The surface that this binder covers is a run of loops where bulky tryptophans and prolines sit right beside acidic side chains, so it is greasy and negatively charged at once. It belongs to an EVE domain-containing protein from Planctomycetales, and the binder is an 85-residue minibinder that meets it mainly with two helices, helix 3 and helix 4. Everything said here about structure or binding was computed by a structure prediction model that scores interfaces; none of it was measured.

Target sequence: MKTDPRYGYYPWWPEDGDDWLHPEDVAAARAMIPSARVFRRDGETGPFVVLHYGDVKIRAKRTLWQEVKSDGFNLGDWVEVLSRMQSNTPRTGVLCEMHWDETARGLRYQVQENERVIPNWFAADDLRHIEPPQVREFMRIEPQGDDDDWQL

Starting binder sequence: GRRLTEEQLEERWRRLMEILERAKREGLSEEEFAEIVREEFGPALSDEFLAALYRFVMRNGQDDEVEEVFKKEFFRLLRRREEEQ

Structure prediction before any mutation:
């Protein structure tokens, strides 16, 4: 039975809190917490939970963890930025930041388009999942062989 | 003596918790809580500390392990203020 990943952040961290971090992760963790960054929590090792933020993995005690509800987006997902007010050229890219916004009490995201981060922070309602362009190209011929019978 | 004793630090912690309980009972905002605390304790407690304490308690209620973490930091901040005087 698989457990669903959990999401949350560390809004505060004590000055002498290095002992609450896995020894190998202290420098990386202190560069990233405390902050609004929302980590994906997936697994445990000893007294620590395993946390992911994009390609970064840290291990920390859960004592000061503040859980938030996921919108179904993860860092690395391909997304389209939806235009709500006026027609614009659709923008697409990869989710590169996910933060908790205390004022809005919700998640906010940044999207990287062609190696540049769009400066805006988007809500889930501003975004839609899309397939990576290369994945779509490789998957275009699934049901029909070139010389086979008619597919269903 | 010249420095706050542990008993005096404990008393000040109890006072801070009383202010936080008042904030919960009366529905005070984070800003109103912080103003009361600054009036009582001066600038010894950082805005970041007060914001975190308020938000944690208001969202999760009190938890003994979390409370001990904030209390330890509270003592450290007050002692740091003494050293600056």

On the target, the residues to remember are W12, P14, E15, D16, D19, W20, T63, L64 and Q66. In the starting design, helix 3 of the binder placed A52 against W12, F56 against L64 and Q66, and R55 and R59 near E102. Helix 4 placed V69 among W12, P14 and W20, F70 on W12, K72 by D16 and R80 by E15. Each design below changed the incumbent, meaning the best design up to that point.

The first design carried R59E, on helix 3. It was predicted to be tolerated, with no real change in binding. In the incumbent, the binder's R59 hydrogen-bonded to the target's Y9 and formed a salt bridge with E102, while sitting close to the like-charged R105. The new E59 paired with R105 instead. One salt bridge probably stood in for the other, which would explain the level result. The starting design remained the incumbent.

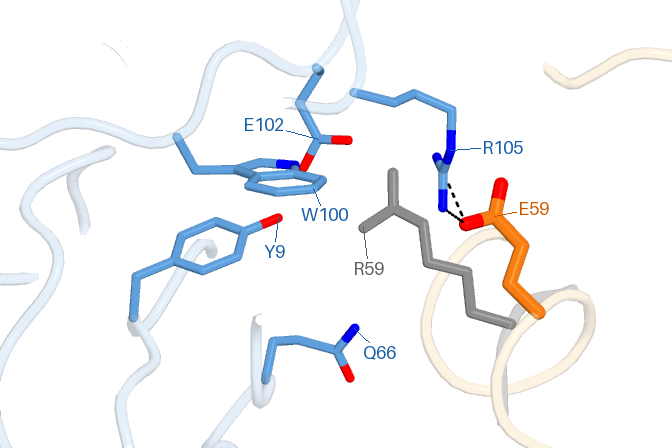
Close-up of R59E, with the old side chain in gray, the new one in orange and target residues Y9, Q66, W100, E102 and R105 in blue. The close-ups each come from a single predicted structure, whose polar contacts are dashed; the discussion ignores those that don't recur across predictions.

Next came E73K, on helix 4. The modelled interaction got weaker. E73 had rested against the target's W12 with its negative charge near E15 and D16, so a lysine looks sensible on paper. K73 did keep W12 and gain a salt bridge with E15, but the binder's R80 lost its own salt bridge with that same residue. The two positive side chains may simply have competed for one acid. The substitution was dropped.

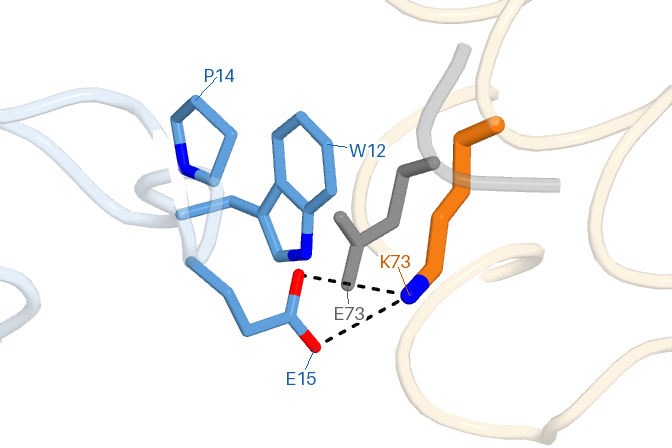
Close-up of E73K beside target residues W12, P14 and E15.

A double substitution followed, K72E with E73K, on neighbouring positions of helix 4. It was predicted to be strongly damaging. K72 had formed a salt bridge with the target's D16, and the model gave no reliable placement for either new side chain, so there are no new contacts to read. E73K alone had cost less, which suggests that K72E added harm, plausibly by setting a negative charge against an acidic surface. The incumbent stood.

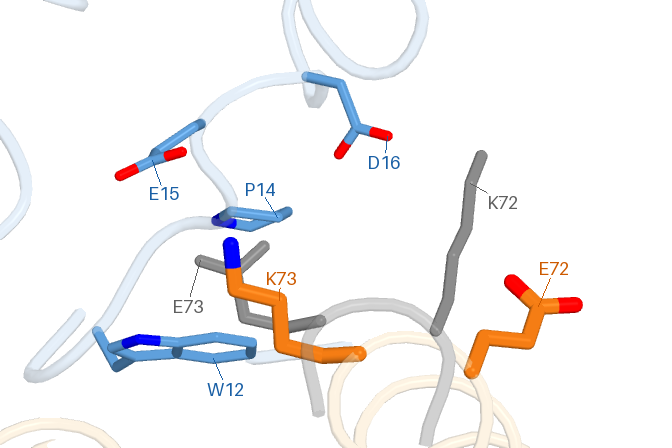
Close-up of K72E and E73K, with target residues W12, P14, E15 and D16.

The substitution E48F, on helix 3, was predicted to bind more weakly. E48 had only grazed the target's W12, so an aromatic ring might have been expected to add contact there. The modelled pose was too uncertain to show where F48 went, and the contacts therefore don't explain the loss. E48 stayed.

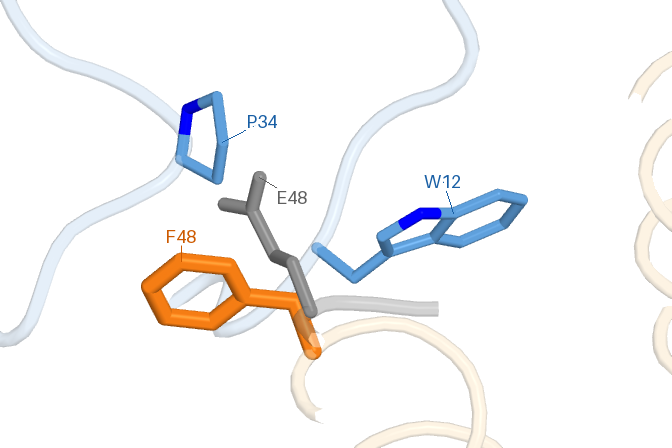
Close-up of E48F near target residues W12 and P34.

Position 73 came up again with E73R. This design, too, was predicted to bind more weakly. R73 kept the contact with the target's W12 and added a salt bridge with E15, and this time no other contact was listed as lost. On contacts alone it should have looked better, so they don't account for the result. E73 remained in the incumbent.

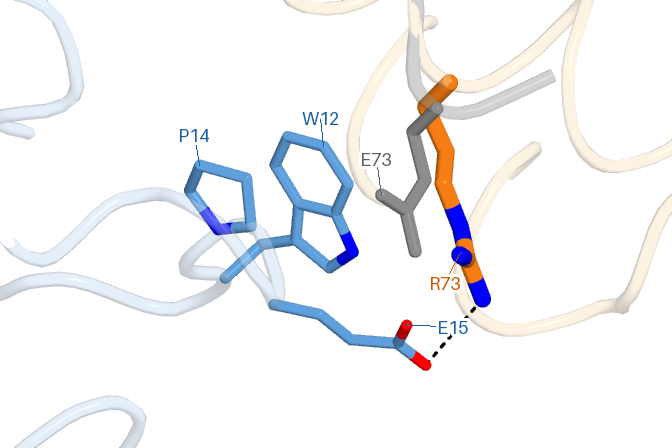
Close-up of E73R, with target residues W12, P14 and E15.

Then came R76H, on helix 4. The modelled interaction got much stronger. R76 had scarcely met the target's E15, whereas H76 hydrogen-bonded to E15 and lay against both E15 and D16. Around it, the binder's K72 gained a salt bridge with D19 and contact with W20, and E73 reached P14, while R55 and R59 gave up contacts with E102 and Y9 respectively. A likely reason is that histidine's polar ring suits a spot between two acids. R76H was carried forward as the new incumbent.

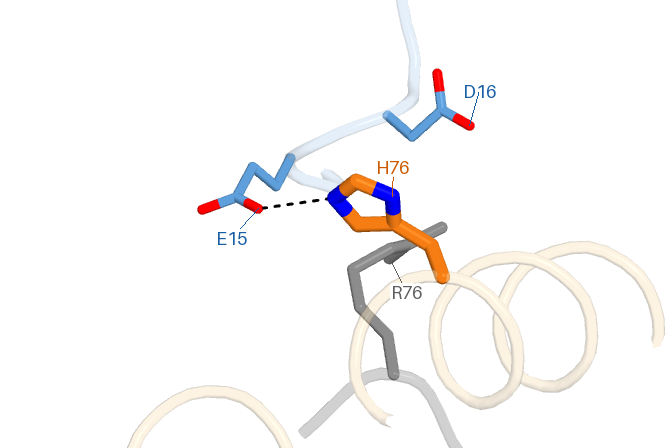
Close-up of R76H, with target residues E15 and D16.

F49L and R80G arrived together, the first on helix 3 and the second on helix 4. The pair was predicted to be severely damaging. F49 had touched the target's W12 only lightly, while R80 had held a salt bridge with E15 that glycine, having no side chain, cannot make. That missing charge is a plausible part of the loss, but the pose was unreliable and the two substitutions were not separated. Neither was kept.

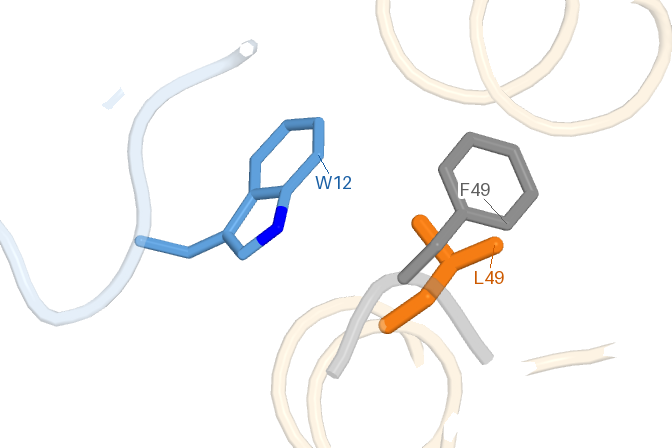
Close-up of F49L near target residue W12.

L77F, on helix 4, also made the modelled interaction much weaker. L77 had only brushed the target's E15, and F77 settled on nothing. Nearby, the binder's V69 lost P14, and K72 lost both its salt bridge with D19 and its contact with W20. The larger ring may have disturbed how the helix sat, since the losses fell on its neighbours. L77 was retained.

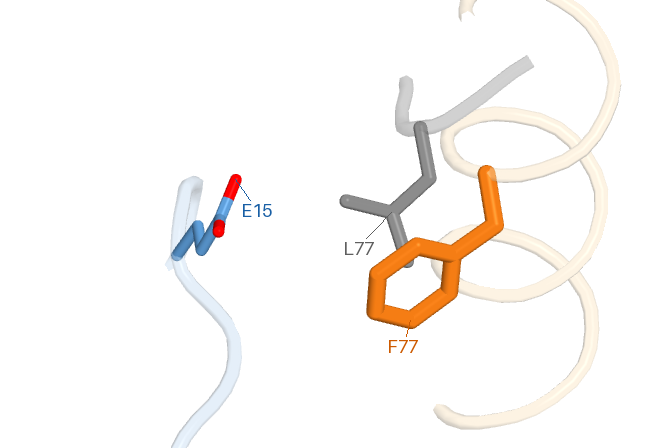
Close-up of L77F beside target residue E15.

N60L, on helix 3, was predicted to be advantageous. That is a little surprising, because N60 had hydrogen-bonded to the target's Q66 and L60 made no steady contact of its own. The gains were in the neighbouring arginines: R55 met P11 and regained its salt bridge with E102, and R59 hydrogen-bonded to the backbone of T63, though it lost E102. Those shifts may be behind the improvement, but they don't show why leucine caused them. The incumbent now held R76H and N60L.

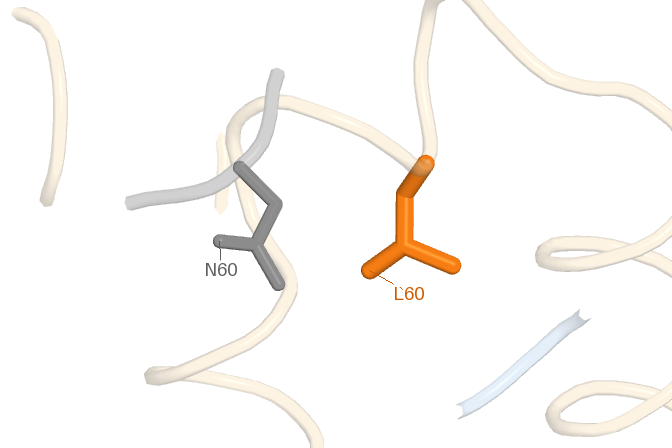
Close-up of N60L, with the old binder laid onto the new pose and no target residue close enough to be drawn.

A52V, on helix 3, was predicted to be highly damaging. A52 had sat directly against the target's W12. Valine is only slightly larger and just as greasy, so the likeliest problem is its extra bulk in a tight spot, although the pose was too unsure to confirm that. A52 stayed.

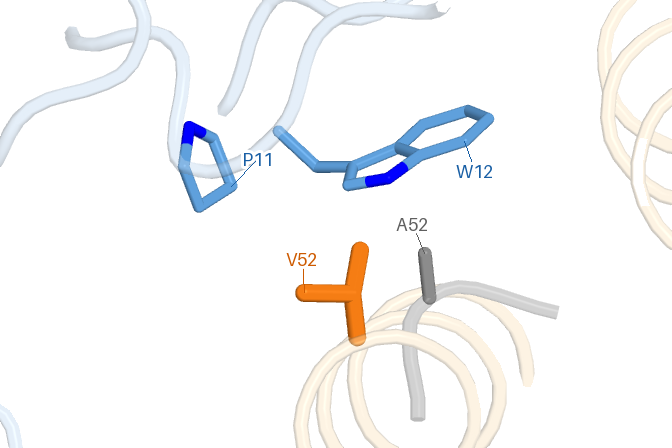
Close-up of A52V near target residues P11 and W12.

F70L and L77S were made together on helix 4, and this design was predicted to bind far more weakly. L70 still touched the target's W12, but without an aromatic ring, and S77 held nothing. The binder's K72 again lost D19 and W20, while R55 and R59 picked up new hydrogen bonds to Q66 that did not make up for it. Either substitution could be responsible. Both were discarded.

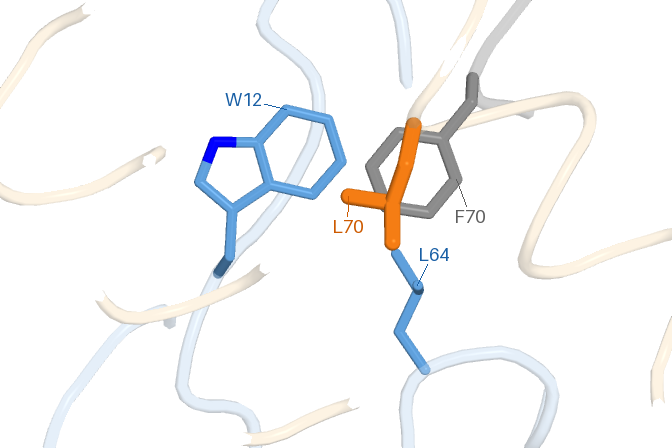
Close-up of F70L, with target residues W12 and L64.

Position 59 returned as R59Q, and binding was predicted to stay essentially level. In this incumbent, R59 hydrogen-bonded to the backbone of the target's T63, while Q59 made only light contact with T63 and Q66. With glutamic acid tolerated there earlier as well, this site probably contributes little to the predicted strength. Arginine was kept.

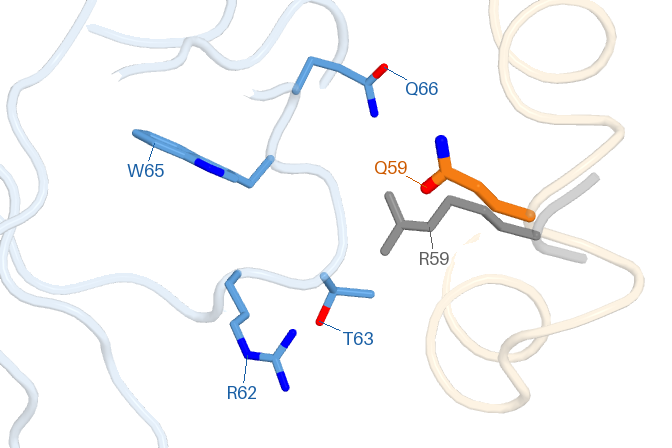
Close-up of R59Q, with target residues R62, T63, W65 and Q66.

F49Y, on helix 3, made no real difference to the modelled interaction. Both F49 and Y49 lay against the target's W12, and the aromatic ring is common to the two. The added hydroxyl apparently neither helped nor hurt. The incumbent kept phenylalanine.

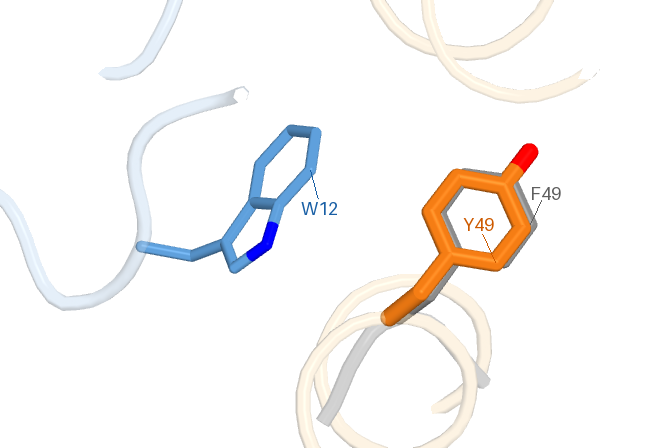
Close-up of F49Y against target residue W12.

Q62W and L77R came as a pair, the first in the loop between helices 3 and 4, the second on helix 4. The design was predicted to bind more tightly. Residue 62 touched nothing on the target before or after. R77, by contrast, formed a salt bridge with E15, where L77 had managed only a slight touch. The binder's E48 also gained a hydrogen bond to W12 and L60 reached Q66, while R55 lost P11 and E102. The new charge pairing is the natural explanation, but the pair was never split, so W62 can't be ruled out. Both were carried forward.

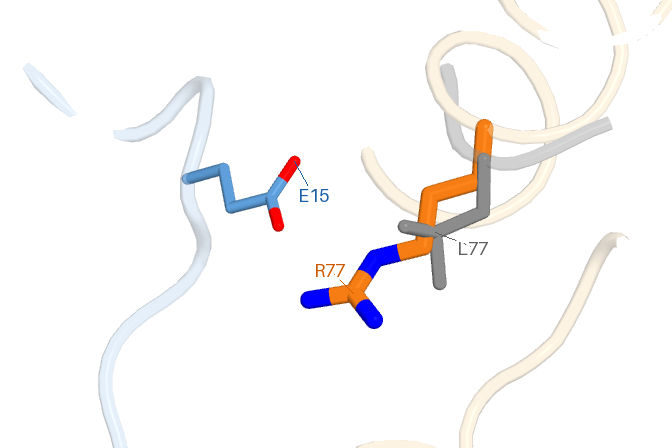
Close-up of L77R, with target residue E15.

E73F tested an aromatic ring at position 73 and was predicted to be strongly damaging. In this incumbent, E73 touched the target's W12, P14 and E15 and hydrogen-bonded to the backbone of E15 and D16. F73 kept plenty of surface contact, but a phenyl ring cannot make those hydrogen bonds, which is probably what hurt. E48 also lost its bond to W12, and K72 lost W20. E73 stayed.

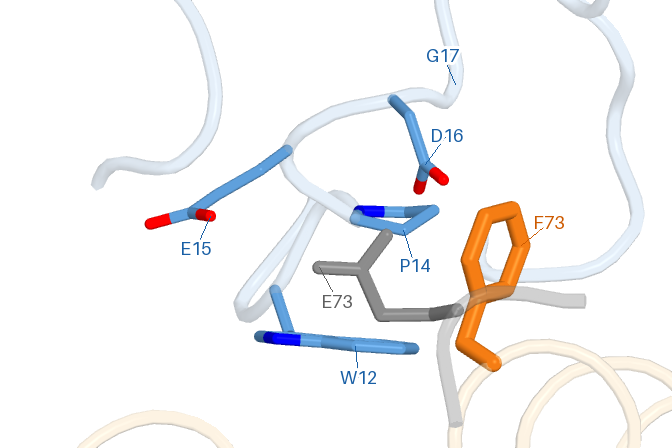
Close-up of E73F, with target residues W12, P14, E15, D16 and G17.

A52V was then repeated in the newer incumbent and was again predicted to weaken binding, though less severely than before. This time the pose could be read: V52 still met the target's W12 and V69 joined it, but E48 lost its contact there. Extra bulk crowding the tryptophan remains the simplest reading. Alanine was kept.

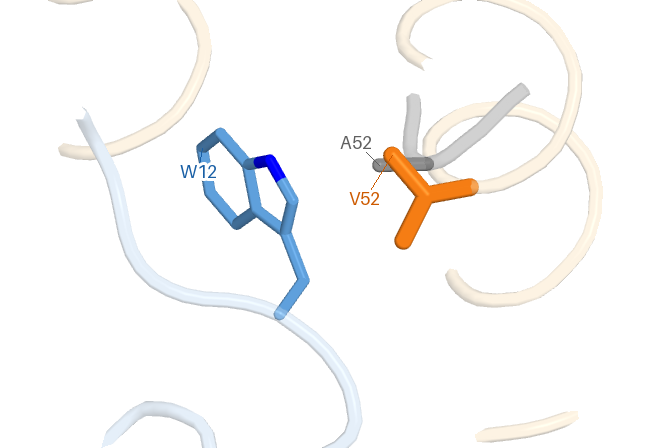
Close-up of A52V against target residue W12.

The best design overall was therefore the starting binder plus R76H, N60L, Q62W and L77R, and it is predicted to bind far more strongly than the start.

Final binder sequence: GRRLTEEQLEERWRRLMEILERAKREGLSEEEFAEIVREEFGPALSDEFLAALYRFVMRLGWDDEVEEVFKKEFFHRLRRREEEQ

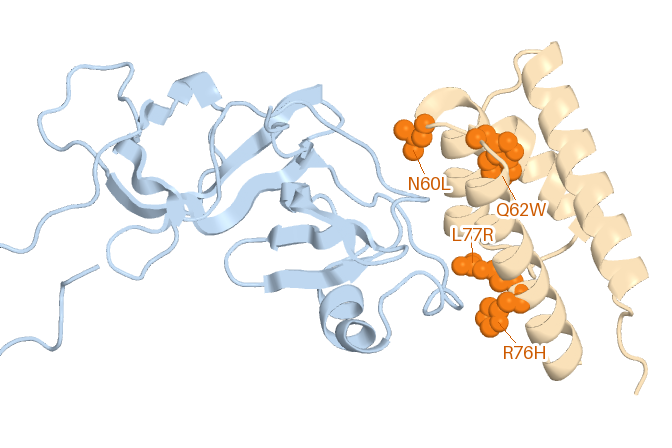
The whole final complex, with the target in pale blue, the binder in pale orange and the side chains that differ from the start as orange spheres.

So what does this target want from a binder? The predictions favor a close fit around W12, with a small alanine at 52 and an aromatic ring at 49, where phenylalanine and tyrosine scored alike. F70 also lies on W12 and is best left alone, though its only replacement was tested alongside another change.

Along helix 4, they favor side chains that answer the acids: K72 for D19, H76 beside D16, and R77 and R80 for E15. The case for H76 is the clearest, since it was tested alone; those for K72, R77 and R80 rest on paired substitutions. Position 77 did poorly as phenylalanine, and also as serine in a pair.

Positive charge is not a cure-all, however. E73 sits among acids, yet lysine, arginine and phenylalanine there were all predicted to be worse, so keep the glutamic acid. On helix 3, leucine at 60 is favored over asparagine for reasons that remain unclear, E48 is better than phenylalanine, and position 59 is free enough to be used for other needs. Above all, avoid added bulk at 52, and be wary of negative charge at 72.